# Reading a nanobody interface, substitution by substitution

The surface this nanobody covers is mostly helical, a patch of arginines, tryptophans and small side chains bordered by loops. It belongs to a DUF6966 domain-containing protein from Mycobacterium avium complex. All structures and binding outcomes here come from computational prediction, not from measurement.

Target sequence: MKDDAQMCTAESGNGNANTDNDLEVPADLLGVLDELIDKLPTFDTGTGCQRWVTWLARSRQRIARGDPHGIDELLSAYGGMGSFNDLELNDDLDRLRSRARQIARRTKRELDARDHE

Starting nanobody: QVQLVESGGGLVQAGDSLTLSCAASGRTDSLEEMGWFRQHPGKEREFVASIVAIIGFTYYADSVKGRFTISRDDVKNMVYLQMNSLKPEDTAVYYCAASRRFSIYLTEGEFDYWGQGTQVTVSS

Predicted structure:
């Protein structure tokens, strides 16, 4: 709707990506992402892993500022072959990876439910 | 549009240092990553170094790690490549490159904008 597109150029321009609080920020997800971002670089110094750390950091930043596109971006890392899901990780990191996906999926379902109401 | 202009290339001796500069202009606020590629005679461009906007992470090709440092001045819209301990194998045309998106891959096809290139020649 038109509520909040109050910018100087505003045409409800930020319509549905509207306010800073559009996404209720899932603090548990941010914590899991922080652990991944902290631990992955020391576990695997290869460029491929380091590029995924950057992907996670970019997604975390968007999520932390309330941008729901950060959830979609994070979930896109869990695609098929060659994705973040294909990295060989130790048990601790694998558990963190799976938990991040689980929380993100829950958050996405909640966002989608609100859009249909 | 984004325009990239390199400077600082030249002829140096092995062991010398050299700094390349890249001035970015236009809609630079849309850039996600900036970096450097180089092209040896008869070869395709190869990745050298990059810096990711906002979070500031840097990446280096294995052949330059520990010798080259990339940095960015967001106020001046400048990206620098400090090249230390230069070797004859570093002789190439160096290109500044930028992308509107972040890719997992660091190949030339992932970068949208390119400078004209500056020659670096390292004599033994």
């Amino acid at each position: 709707m038109k509520d909040d597109a109050q910018m100087c150029t505003a045409e409800s321009g930020n319509g549905n990506a509207n306010t800073d609080n559009d996404l209720e920020v899932p603090a548990d997800l941010l914590g899991v992402l922080d652990e991944l971002i902290d631990k992955l670089p020391t576990f695997d110094t290869g460029t491929g892993c380091q590029r995924w750390v950057t992907w996670l950091a970019r997604s975390r930043q968007r999520i932390a500022r309330g941008d729901p596109h950060g959830i979609d971006e994070l979930l896109s890392a869990y695609g098929g072959m060659g994705s973040f899901n294909d990295l060989e990780l130790n048990d601790d990191l694998d558990r963190l990876r799976s938990r991040a996906r689980q929380i993100a999926r829950r958050t996405k379902r909640e966002l989608d439910a609100r859009d249909h109401e | 549009q984004v325009q990239l202009v390199e400077s600082g290339g030249g002829l140096v001796q092995a062991g010398d240092s050299l700094t390349l500069s890249c001035a970015a202009s236009g809609r630079t606020d849309s850039l996600e990553e900036m970096g450097w590629f180089r092209q040896h005679p008869g070869k395709e461009r190869e990745f050298v170094a990059s810096i990711v906007a906002i979070i500031g992470f840097t990446y280096y090709a294995d052949s330059v790690k520990g010798r080259f440092t990339i940095s960015r001045d967001d106020v001046k819209n400048m990206v620098y490549l400090q090249m230390n301990s230069l070797k004859p194998e570093d002789t190439a045309v160096y290109y500044c490159a930028a992308s509107r998106r972040f890719s997992i891959y660091l190949t030339e096809g992932e970068f949208d904008y390119w400078g004209q290139g500056t020659q670096v020649t390292v004599s033994s």

Numbering runs sequentially along each chain, without an antibody scheme. Initially, the binder's CDR1 residues E32 and E33 form salt bridges with target arginines, CDR2 lies over target T54, and CDR3 meets target R51, W52 and W55. Each variant is compared with the reference, the best design up to that point.

## 1. Y59R and Y105Q

With Y59R in CDR2 and Y105Q in CDR3, predicted affinity falls sharply. Binder Y59 rests against target Q50 and R51 and hydrogen-bonds to T54 and the Q50 backbone, while binder Y105 only grazes target R51. The variant cannot be placed reliably. An arginine beside target R51 may be repelled, but either substitution could be responsible.

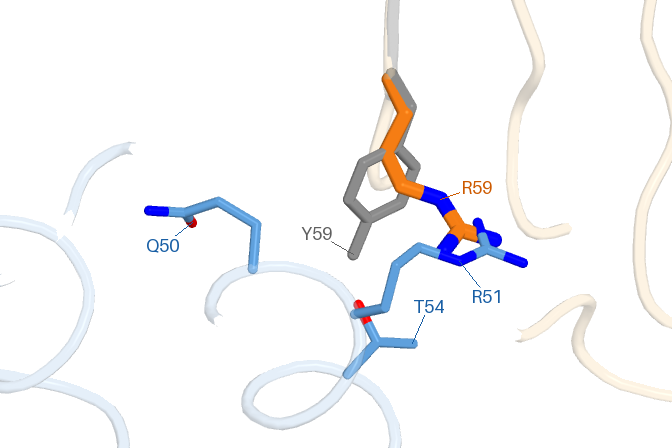
Y59R overlaid on the earlier pose near target Q50, R51 and T54, with the old side chain gray, the new one orange and target residues blue. These views use one predicted model apiece and draw its polar contacts as dashes; the discussion ignores those that don't recur across predictions.

## 2. Y59I and I104P

Pairing Y59I with I104P in CDR3 increases predicted affinity greatly. Binder I59 gives up the tyrosine's hydrogen bonds but still touches target Q50 and R51. Binder position 104 shifts from target R51 and W52 to W52 and W55, and binder F47, I55 and F57 gain contacts. Proline plausibly stiffens the loop while offering a nonpolar ring to the tryptophans, though the credit cannot be divided. Both substitutions enter the reference.

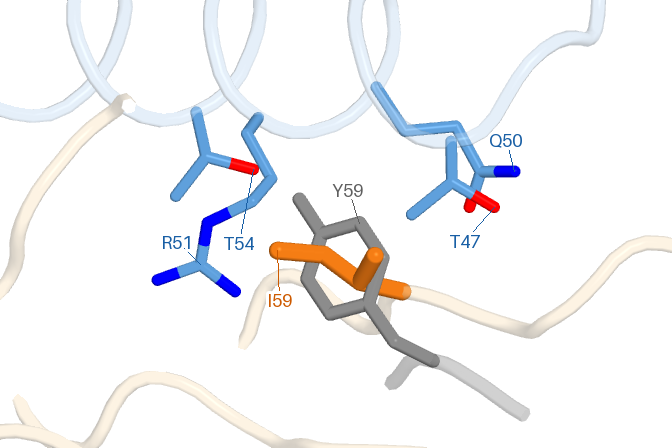
Y59I beside target T47, Q50, R51 and T54.

## 3. F57Y, L106P and G109L

Predicted affinity rises with F57Y in CDR2 plus L106P and G109L in CDR3. Binder Y57 retains target T54 and A57 but loses I37 and V53. Binder position 106 leaves target R51, which binder L109 and P104 now touch, and binder Y105 gains a hydrogen bond to the target S76 backbone. A better-seated CDR3 may outweigh several lost contacts. All three are carried forward.

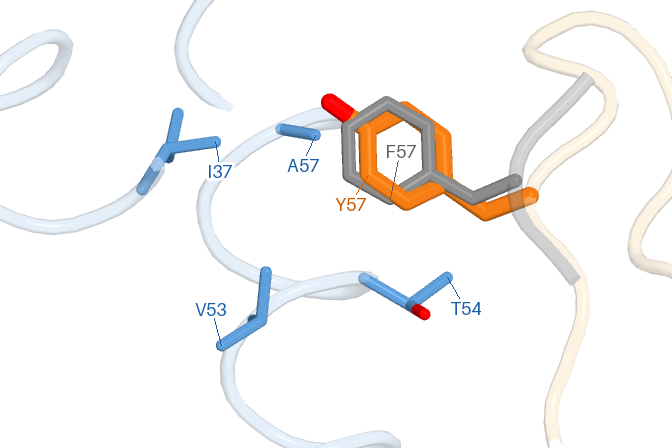
F57Y with target I37, V53, T54 and A57.

## 4. P104S and Y105T

The P104S and Y105T variant is far inferior by the score. Of the target's R51, W52 and W55, binder S104 retains only W52. Binder Y105 reaches target W52, G82, S83 and the S76 backbone, whereas threonine merely brushes R51. Two small polar side chains probably cannot cover what the rings did.

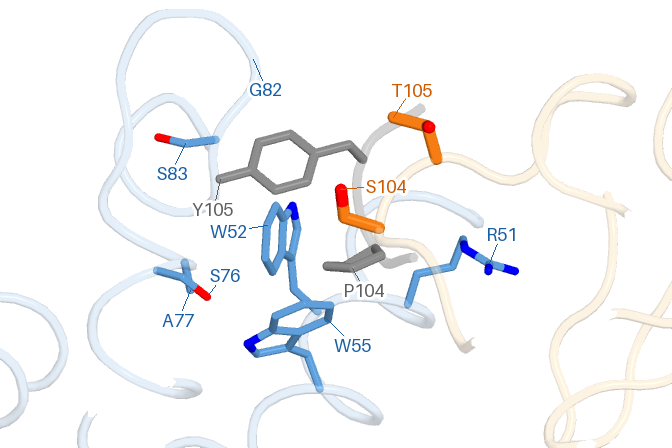
Y105T and P104S among target R51, W52, W55, S76, G82 and S83.

## 5. R100E

R100E in CDR3 leaves predicted affinity essentially unchanged. Neither side chain makes a lasting contact with the target, which probably explains why reversing the charge matters so little. The reference keeps R100.

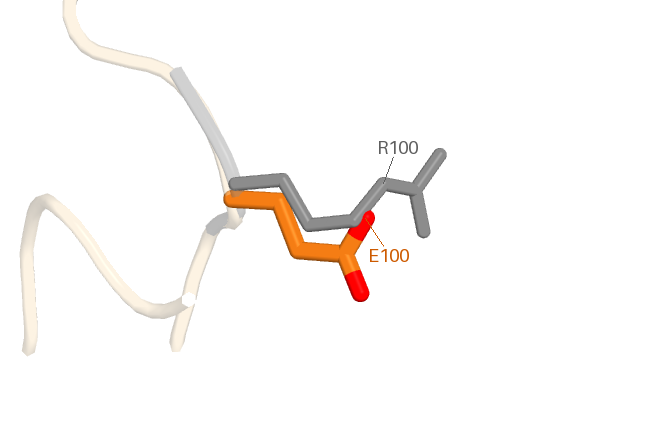
R100E, with no target residue close enough to draw.

## 6. Y57K, I59Y and Y105D

Combining Y57K, I59Y and Y105D decreases predicted affinity steeply. In the reference, binder Y57 covers target T54 and A57, binder I59 meets target T47, Q50 and R51, and binder Y105 lies against target W52. No dependable binding mode emerges for the variant. Trading two aromatic rings for charges may spoil the packing, but no substitution is isolated.

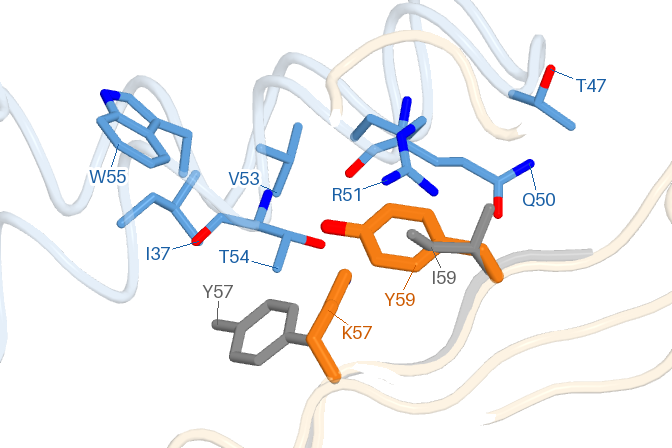
I59Y and Y57K overlaid on the earlier pose near target T47, Q50, R51 and T54.

## 7. Y57I, I59Y and L109S

Y57I, I59Y and L109S together bring a large fall in predicted affinity. They alter the binder's contacts with target T54, A57, T47, Q50 and R51, and the resulting placement is uncertain. Tyrosine at binder position 59 is compatible with the starting pose, so its return alone may not explain this.

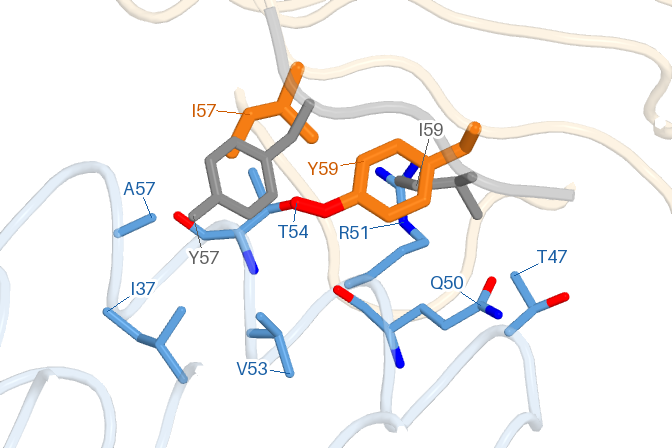
I59Y and Y57I near target Q50, R51, T54 and A57.

## 8. I59T and P104G

With I59T and P104G, predicted affinity decreases heavily. Both binder positions lose nonpolar surface around target R51, and glycine has no side chain to offer target W52 and W55. The model settles on no trustworthy arrangement, and a more flexible CDR3 may contribute.

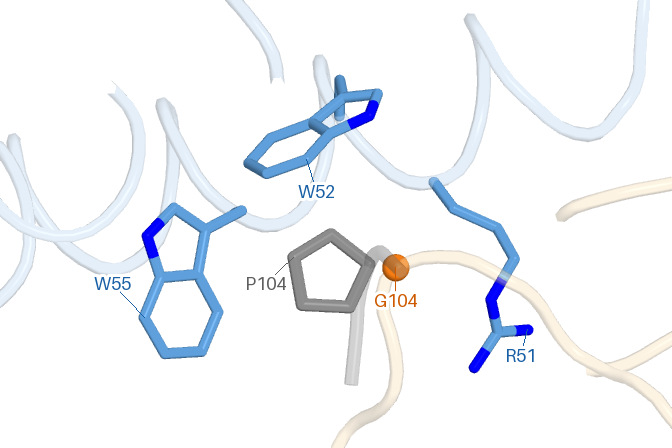
P104G overlaid on the earlier pose by target R51, W52 and W55.

## 9. I55L and P104K

The variant carrying I55L in CDR2 and P104K is inferior by the score. Binder L55 leaves target T54 and R58 and just skims Q61. Binder K104 keeps both target tryptophans and adds hydrogen bonds to target R51 and S76. However, binder Y105 loses its own bond to S76, and binder E32 loses its salt bridge to target R58. The new bonds apparently do not compensate.

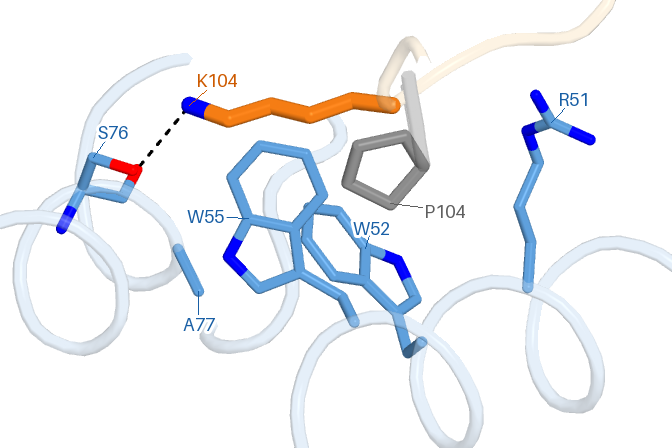
P104K with target R51, W52, W55, S76 and A77.

## 10. P104V

On its own, P104V makes predicted affinity fall a long way. Valine still touches target W52 and W55, and its backbone hydrogen-bonds to target R51, but binder Y105 again loses the target S76 bond. These modest changes hardly explain so large a drop. Proline's restraint on the loop may matter more than simple nonpolar contact.

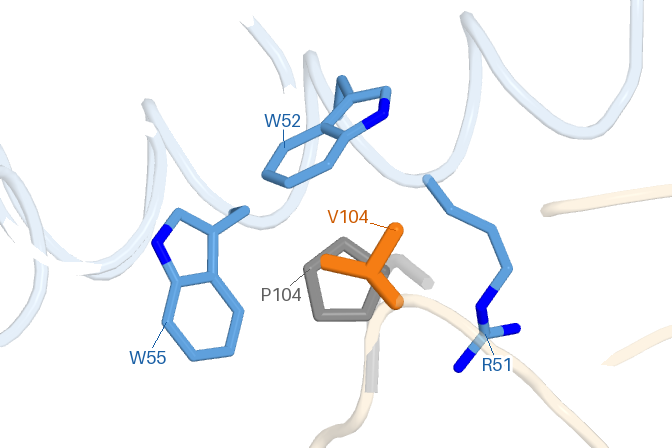
P104V against target R51, W52 and W55.

## 11. S50R and S103G

Predicted affinity decreases markedly with S50R in CDR2 and S103G in CDR3. Binder S50 sits at the fringe of target R51, to which the backbone of binder S103 hydrogen-bonds. The variant yields no reliable complex. Arginine could crowd and repel R51, or glycine could loosen the loop.

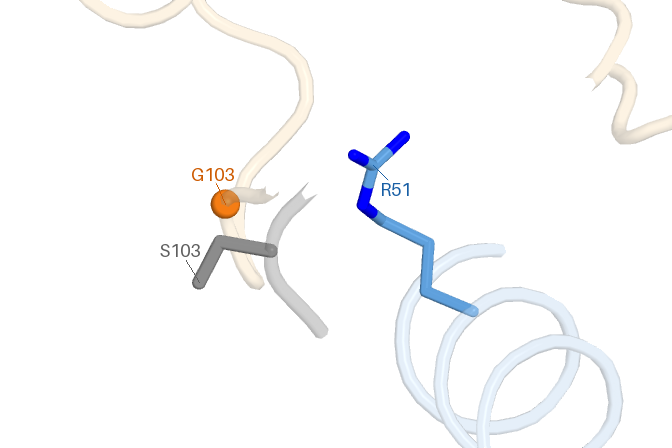
S103G overlaid on the earlier pose beside target R51.

## 12. F102Y

For F102Y in CDR3, predicted affinity falls. The binder's ring keeps target R51, T54 and W55, while the tyrosine adds target R58 and a hydrogen bond to the R51 backbone. Binder I55, I59 and P104 each lose a contact, so accommodating the hydroxyl may disturb neighboring packing.

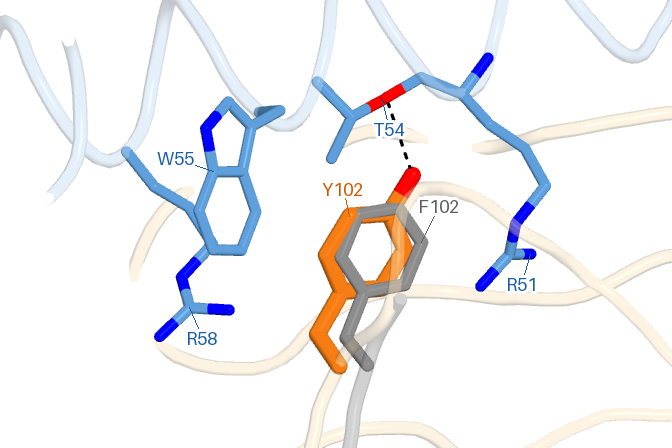
F102Y among target R51, T54, W55 and R58.

## 13. S103Q

S103Q is inferior to the reference by the score. The binder's backbone hydrogen bond to target R51 survives, but binder P104 loses touch with that arginine. The longer side chain adds no contact and may nudge the loop aside.

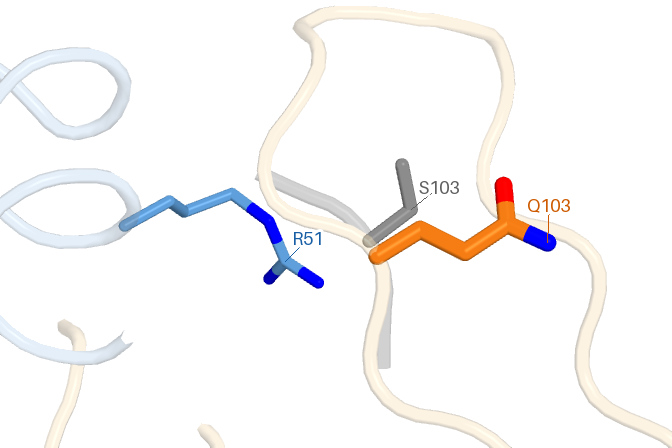
S103Q next to target R51.

## 14. I54S

With I54S in CDR2, predicted affinity increases. Binder I54 only grazes target Q61, and serine lightly touches target R58 and Q61, while binder I55 moves from target T54 to Q61. A small polar residue may suit this polar edge better, though the contacts offer little explanation. S54 joins the reference.

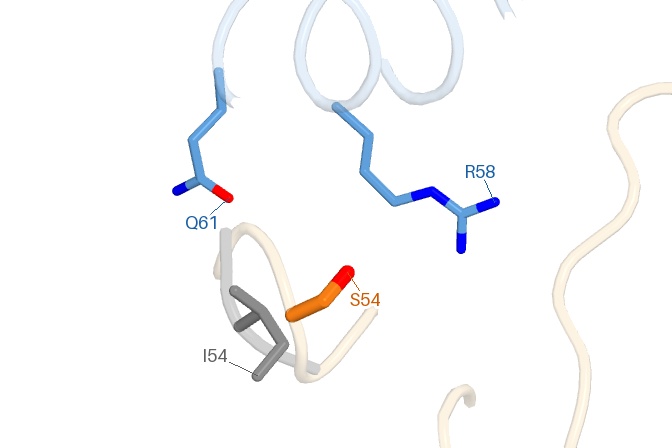
I54S near target R58 and Q61.

## 15. Y57R

Y57R lowers predicted affinity. In the current reference, binder Y57 spans target I37, T54 and A57, of which arginine retains only T54. Binder P104 also loses target R51, and binder Y105 its bond to target S76. A flexible, charged side chain seems a poor match for this largely nonpolar patch.

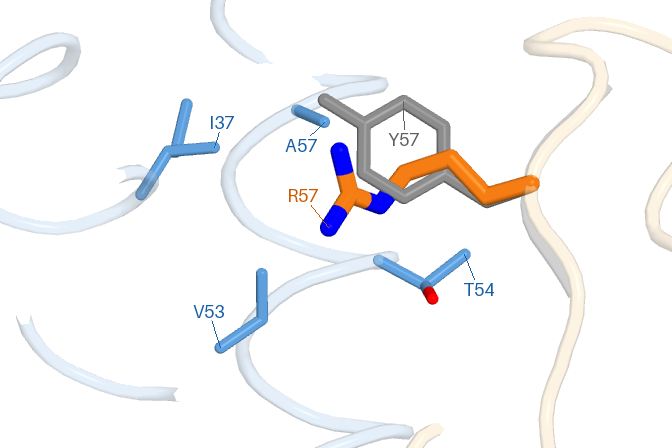
Y57R with target I37, V53, T54 and A57.

## What this target wants

The best design is variant 14, carrying I54S, F57Y, Y59I, I104P, L106P and G109L. Its modelled interface is confident, and its predicted affinity is far above that of the start.

Final nanobody: QVQLVESGGGLVQAGDSLTLSCAASGRTDSLEEMGWFRQHPGKEREFVASIVASIGYTIYADSVKGRFTISRDDVKNMVYLQMNSLKPEDTAVYYCAASRRFSPYPTELEFDYWGQGTQVTVSS

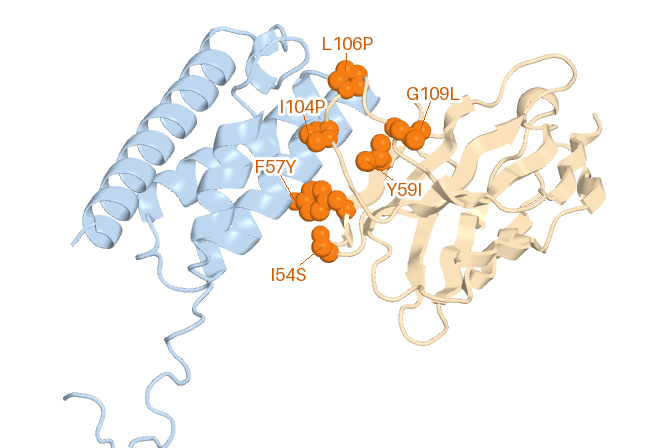
The final complex, with the target pale blue, the binder pale orange and side chains that differ from the start as orange spheres.

The predictions favor a CDR3 that covers target R51, W52 and W55 with rings: phenylalanine at binder position 102 and proline at 104, with serine between them. Binder Y105 extends this coverage to target S76, G82 and S83, although it is never changed alone.

In CDR2, they favor an aromatic residue at binder position 57 over target I37, T54 and A57, and a small polar one at 54. Isoleucine at 59, against target T47, Q50 and R51, is supported only in combination, as are binder P106 and L109. Binder E32 and E33 pair with target R58 and R51 in the final model but go untested, while binder position 100 tolerates either charge.

The predictions argue against replacing binder P104, enlarging S103, adding a hydroxyl to F102 or putting a positive charge at 57. Extra hydrogen bonds do not appear to repay disturbed packing on this surface.